# Tuning a minibinder against the LexA repressor

The surface this binder covered on LexA, the repressor of the bacterial DNA damage response, was made mostly of β-strands, with a short stretch of helix beside them. It offered backbone groups for hydrogen bonding and a patch of leucine, isoleucine, valine and proline side chains, interspersed with arginines and a glutamate.

The target sequence: MSRRQQQILEFIRESVQSRGFPPSIREIGEAVGLSSSSTVHSHLRSLETKGYLRRNPSKPRSIELLDGPKGSRVRMVELPVGDPQLSEGPRKTISLPLELVGGNESFLFPVKENYRQESIVPGDLVIVNRTQSISEGDMVLAREGDAVTLRRYDNGKTVSHGQPDDRILGRVVGVIRRLPNC

The starting design, a 68-residue minibinder: MREVYVYLPRDGFAELIERREVPVGSDVEVRPGNARAVIPADRPGAILLMRDEDGNEYIAAVMPPRPR

Co-folded model of the target and the binder:
Amino acid sequence: MSRRQQQILEFIRESVQSRGFPPSIREIGEAVGLSSSSTVHSHLRSLETKGYLRRNPSKPRSIELLDGPKGSRVRMVELPVGDPQLSEGPRKTISLPLELVGGNESFLFPVKENYRQESIVPGDLVIVNRTQSISEGDMVLAREGDAVTLRRYDNGKTVSHGQPDDRILGRVVGVIRRLPNC
Amino acid sequence: MREVYVYLPRDGFAELIERREVPVGSDVEVRPGNARAVIPADRPGAILLMRDEDGNEYIAAVMPPRPR
Repeated sequence: MSRRQQQILEFIRESVQSRGFPPSIREIGEAVGLSSSSTVHSHLRSLETKGYLRRNPSKPRSIELLDGPKGSRVRMVELPVGDPQLSEGPRKTISLPLELVGGNESFLFPVKENYRQESIVPGDLVIVNRTQSISEGDMVLAREGDAVTLRRYDNGKTVSHGQPDDRILGRVVGVIRRLPNC
Repeated sequence: MREVYVYLPRDGFAELIERREVPVGSDVEVRPGNARAVIPADRPGAILLMRDEDGNEYIAAVMPPRPR
């Protein structure tokens, strides 16, 4: 969104808050220093396309501010990198929108191996949730001896010789890739 | 259909700056700022932490298909 378009949105918001109705095209132009109504219309069309407002061009003062998909605010959560019960290292976290992380008690695990069927490569991070229920075929992070690996859950029989729940660190609920690859 | 989201991280929250739907089975291209990435059609879901040429950071997500 351009600086001029931000100024227009702010003026519209202020006008609605202070007066209870939106500004006219002329008032917008005067407020942001645009002498051409066609330039103001062009900015308003761009903002409308982006979902910040809608309007009826045949009616004066018809601008309605939208929360829109492009105006929505989502709470961020910081997720630790590495199992928090085992981690004593640096306080490495990555912030993600809460809606992407599968709820409480998630952590990120750096992948060191290829998992071709899942298109997961070294350098990816998996989001591991400790509290979600696990069904057959779900991807899980599992400890097998000294190694921690990704596996498909096999209904309790074979994750590790009849004790799969004792070795499962959590359900994989997402995969993160950093771009460009650094 | 699969949902695609692009977020701009802020202090303490993310601003959703793009939302669209794409057909299942299509590669998904995201272009936040002047960055670009393609998520192959066969990837079940992905979260991308992206940086454009100006150093702006974005989070893009391609969700798996919604349950009924």

All structures and binding outcomes described here came from computational prediction, and none was measured.

The starting design met the target along two of its own strands. In its second strand, A14 and L16 made backbone hydrogen bonds with target V74 and S72. In its fifth, I47, L49 and R51 paired with the target strand running from V175 to L179. Binder Y7, I59 and A61 covered the region from target L96 to L100. Each round made one swap in the baseline, meaning the best design up to that point.

Round 1. The swap R43→Y was strongly disfavored by the calculation. Binder R43 sat in a loop against target S119, with its positive charge close to that of target R177. Tyrosine removed the like charge, touched both residues and formed hydrogen bonds with R177 and the S119 backbone. Elsewhere, however, binder R51 lost its backbone hydrogen bond with target L179. The local gains may have come at the expense of strand pairing, and the swap was dropped.

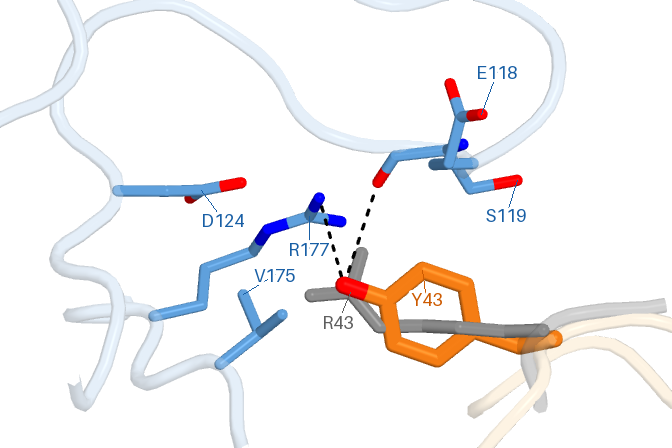
Binder R43→Y beside target S119, D124 and R177, with the old side chain in gray, the new one in orange and target residues in blue. Throughout, dashed lines are the polar contacts of just the one model drawn; the discussion ignores those that don't recur across predictions.

Round 2. In the binder's sixth strand, I59→L was predicted to weaken binding sharply. Isoleucine had rested on target L96 and P97, whereas the leucine variant could not be placed reliably on the target. The two side chains are equal in size and similarly hydrophobic, but isoleucine branches closer to the backbone and generally suits strands better. That shape probably mattered here, and I59 stayed.

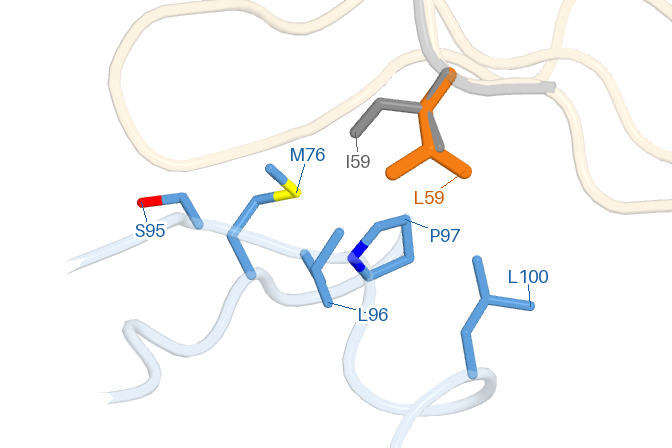
Binder I59→L, laid onto the earlier design's pose, near target L96, P97 and L100.

Round 3. The calculation favored R43→E. Glutamate kept the loop's contact with target S119 and formed a salt bridge with target R177, turning a likely repulsion into an attraction. Unlike tyrosine, it did so without costing binder R51 its backbone bond, which may explain why the two replacements fared so differently. The E43 design became the baseline.

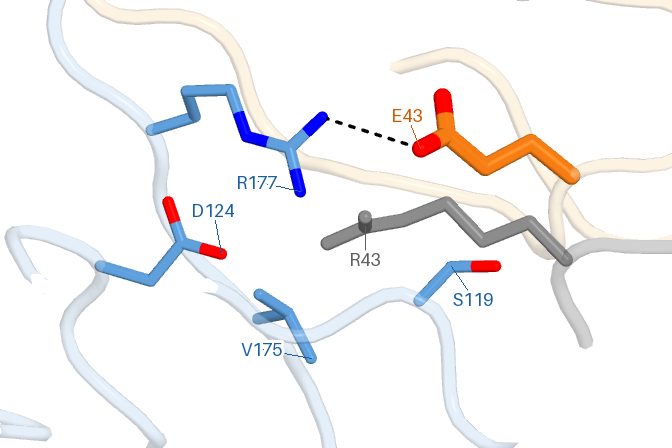
Binder R43→E with target S119, D124, V175 and R177.

Round 4. A large loss of binding was predicted for G12→I. This loop glycine in the binder had only grazed target R75 and M76, and with isoleucine there was no dependable binding arrangement to inspect. Glycine can adopt backbone angles that a bulky, branched residue cannot, so the swap may have distorted the loop leading into the second strand. The baseline kept its glycine.

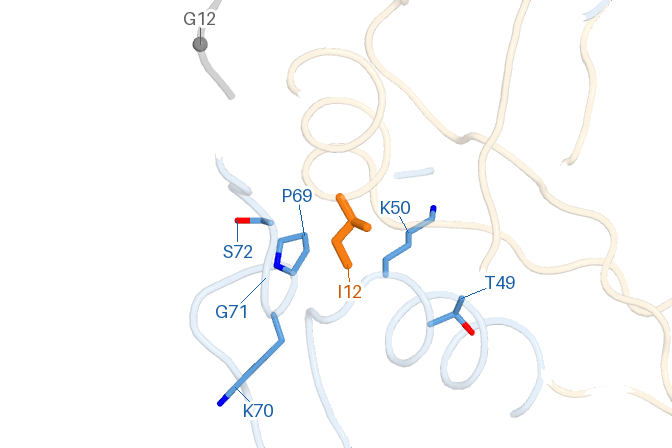
Binder G12→I, superimposed on the earlier design's pose, with target K50, P69, K70, G71 and S72.

Round 5. Swapping A14→L in the binder's second strand left predicted binding about the same. Leucine preserved alanine's backbone bond with target V74 and its contact with M76, and also reached P97. The binder shifted, bringing its M63 onto target L100, while its A61 left L100 and its Y7 lost both packing and a hydrogen bond with target E99. The gains and losses appeared to cancel, and the swap was not carried forward.

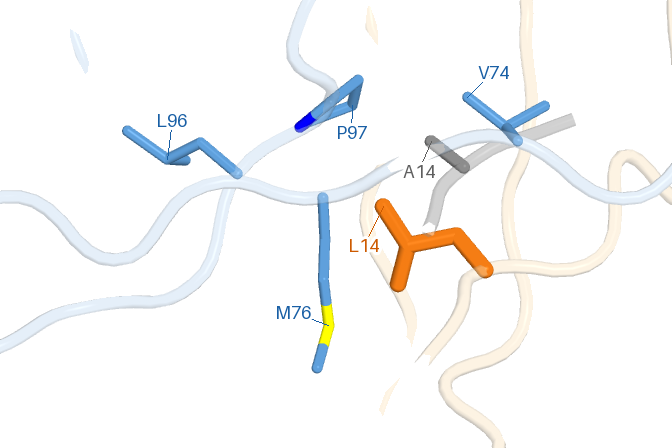
Binder A14→L among target V74, M76, L96 and P97.

Round 6. At the same position, A14→I was heavily disfavored by the calculation. Where alanine had paired with target V74 and touched M76, the variant had no well-defined placement. Size alone was an unlikely cause, since leucine had been tolerated. Isoleucine's branch next to the backbone may have crowded the closely paired strands, and A14 was retained.

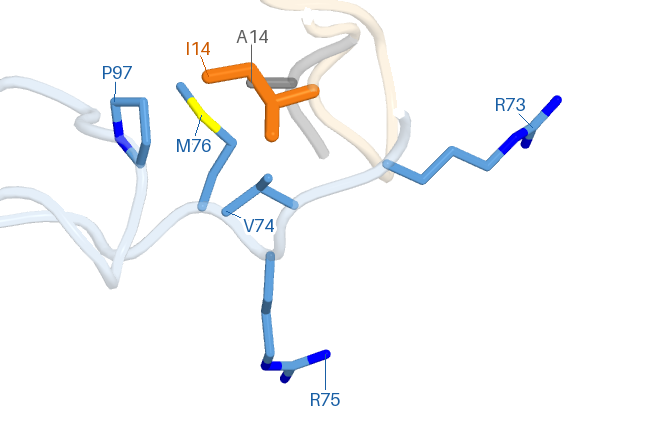
Binder A14→I, laid onto the earlier design's pose, beside target R73, V74, R75, M76 and P97.

Round 7. The calculation was essentially indifferent to R20→K, farther along the binder's second strand. Neither arginine nor lysine made a lasting contact with the target, and the positive charge was conserved, so there was little reason for the interface to respond. The baseline did not change.

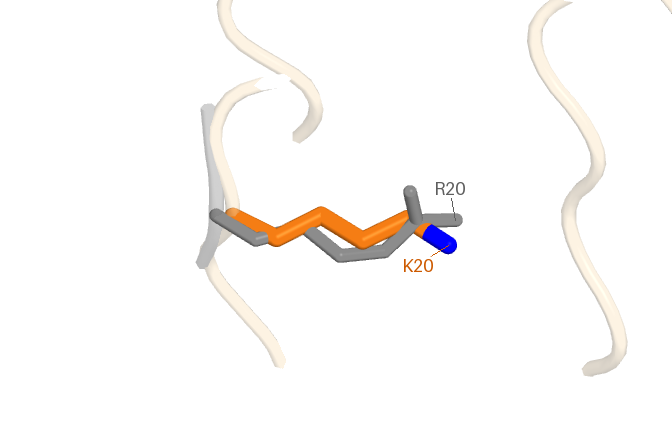
Binder R20→K, with the old binder laid onto the new pose and no target residue close enough to draw.

Round 8. The swap I47→P, in the binder's fifth strand, was predicted to weaken binding greatly. Isoleucine had done two jobs, with its side chain nestled against target L100 and I176 and its backbone bonded to V175 and R177. The proline variant gave no trustworthy complex. Proline lacks a backbone amide hydrogen and fits poorly within a regular strand, so it probably disrupted both pairing and packing. I47 stayed.

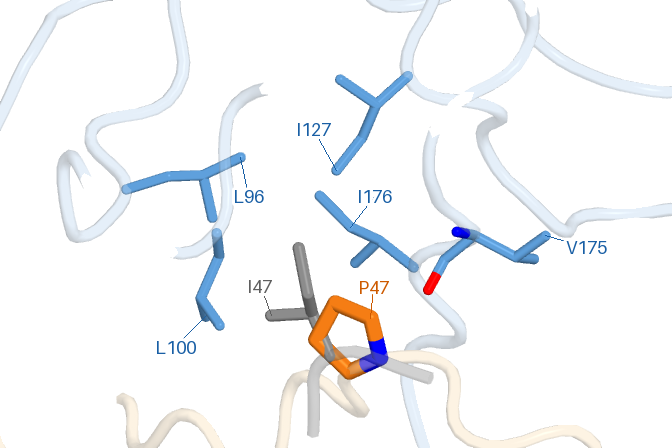
Binder I47→P with target L96, L100, I127, V175 and I176.

Round 9. With E21→Q, predicted binding hardly changed. The swap removed a negative charge from the binder's second strand, but neither glutamate nor glutamine engaged the target consistently. Although the binder settled in a different position, this brought no clear advantage, and E21 was kept.

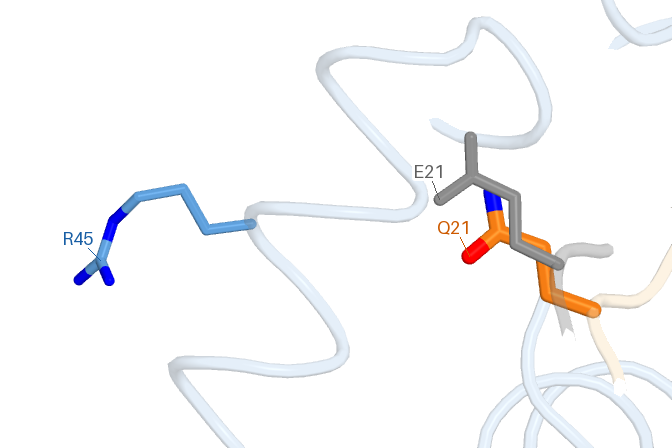
Binder E21→Q with target R45.

Round 10. The calculation strongly disfavored Y7→L in the binder's first strand. In the baseline, tyrosine lay against target P97, E99 and L100 and made a hydrogen bond with E99. With leucine, the binder's position became uncertain. Leucine offers neither a flat ring nor a hydroxyl, which suggested that hydrophobicity alone was not enough for this partly polar patch. The swap was discarded.

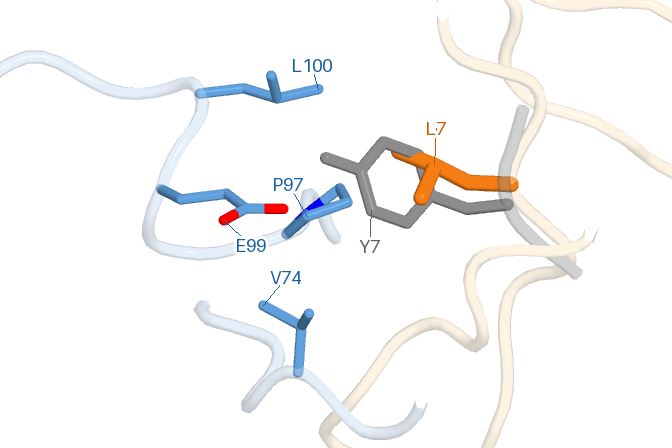
Binder Y7→L, superimposed on the earlier design's pose, near target V74, P97, E99 and L100.

Round 11. In the loop after the binder's fifth strand, E53→S was predicted to strengthen binding. Neither residue held a stable contact with the target, but the binder shifted and made new contacts elsewhere. Its G12 formed a backbone hydrogen bond with target M76, and its A35 and M50 closed against target C182. A smaller, uncharged side chain may have allowed this adjustment, though any link was indirect. S53 joined E43 in the baseline.

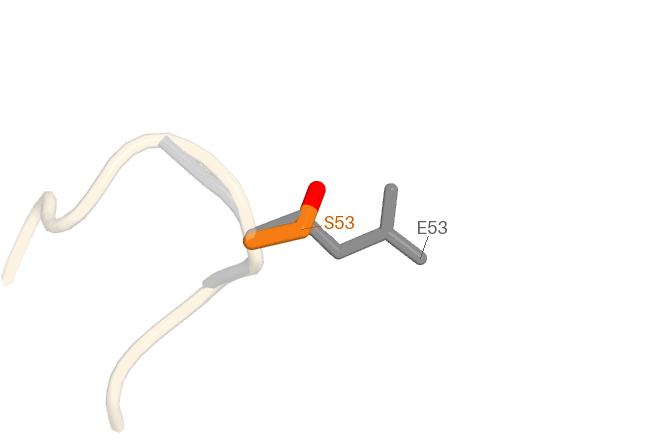
Binder E53→S, with the old binder laid onto the new pose and no target residue within drawing range.

Round 12. Binding was predicted to be much weaker after L49→E. This leucine in the binder's fifth strand had leaned on target I176 and R178 while its backbone paired with R177 and L179. Glutamate might seem a good partner for the arginines, yet the variant found no convincing placement. Putting a charge against hydrophobic I176 probably cost more than any attraction could repay, and L49 remained.

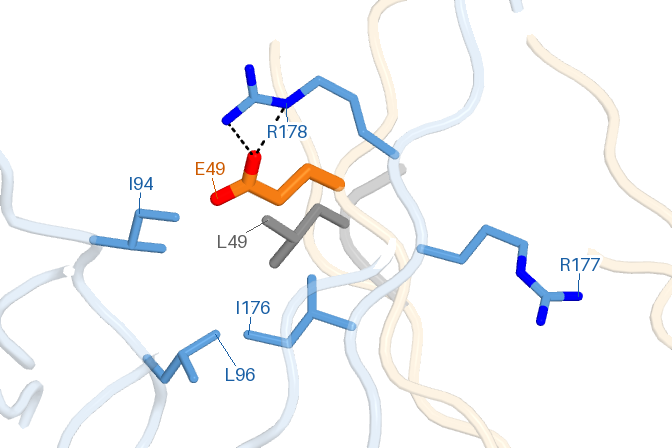
Binder L49→E beside target I94, L96, I176, R177 and R178.

Round 13. The loop swap D42→E was neither favored nor disfavored by the calculation. It lengthened the binder's side chain by one carbon and kept the negative charge. Despite sitting next to binder E43, neither version made a persistent contact with the target, and the baseline stayed as it was.

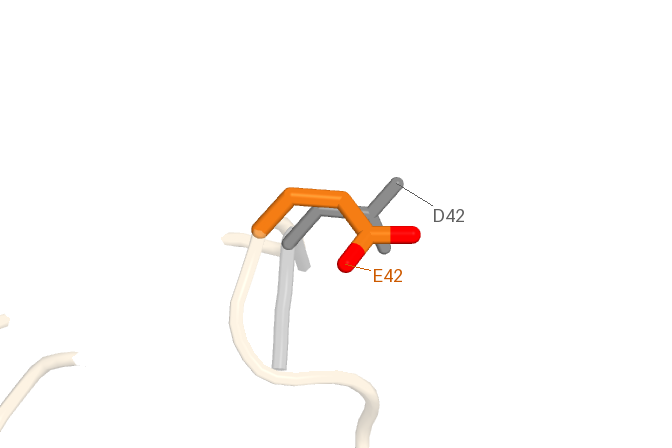
Binder D42→E, with no target residue near enough to show.

Round 14. The swap P40→H, in the binder's fourth strand, was favored by the calculation. Neither proline nor histidine had a steady partner on the target, but the binder moved so that its P44 settled onto target M139, V172 and V175. In exchange, binder Y7 lost contact with target L100, and binder E43 lost both its contact with S119 and its salt bridge with R177. Removing a rigid proline may have freed the following loop to reach this hydrophobic patch, although a role for histidine itself could not be excluded. H40 was carried forward.

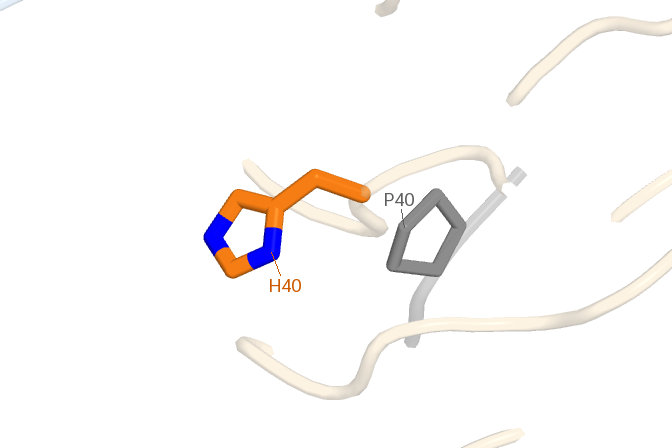
Binder P40→H, with no target residue close enough to draw.

Round 15. Trimming the binder's fifth-strand leucine with L49→A was predicted to weaken binding. Alanine kept the backbone bonds with target R177 and L179 and still touched R178, but it no longer reached I176. Binder R51 also lost its contact with target P180. Together with the larger penalty for glutamate, this suggested that the position needed a hydrophobic side chain long enough to cover I176. The swap was not kept.

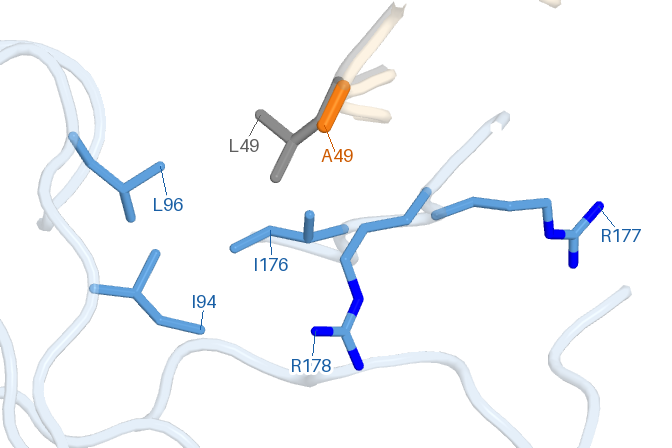
Binder L49→A with target I94, L96, I176, R177 and R178.

The best design overall was the one from round 14, which combined R43→E, E53→S and P40→H. The calculation strongly favored it over the starting design, and its interface was predicted with confidence.

The final sequence: MREVYVYLPRDGFAELIERREVPVGSDVEVRPGNARAVIHADEPGAILLMRDSDGNEYIAAVMPPRPR

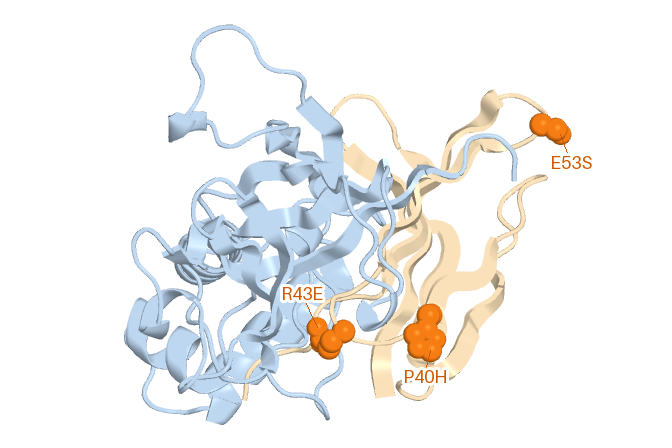
The whole final complex, with the target in pale blue, the binder in pale orange and the changed binder side chains H40, E43 and S53 as orange spheres.

What this target wanted, as far as the predictions could tell, was strand pairing backed by well-fitted hydrophobic side chains. In the final design, binder G12, A14 and L16 bonded to the backbone of target M76, V74 and S72, while binder G45, I47, L49 and R51 followed the target from V175 to C182. The predictions favored isoleucine at binder position 47 and leucine at 49 to cover target I176, isoleucine at 59 against target P97, and tyrosine at 7 to combine packing with a hydrogen bond to target E99. They also preferred glycine at binder position 12 and accepted alanine or leucine at 14.

Around that core, the predictions favored glutamate over arginine or tyrosine at binder position 43, though its salt bridge did not survive into the final complex. They also favored S53 and H40, which made no steady contacts themselves but came with new packing on target C182 and on the M139, V172 and V175 patch, respectively. The binder changes they argued against were proline in the pairing strand at 47, a negative charge or a very short side chain at 49, isoleucine at 12 or 14, and leucine as a stand-in for Y7 or I59.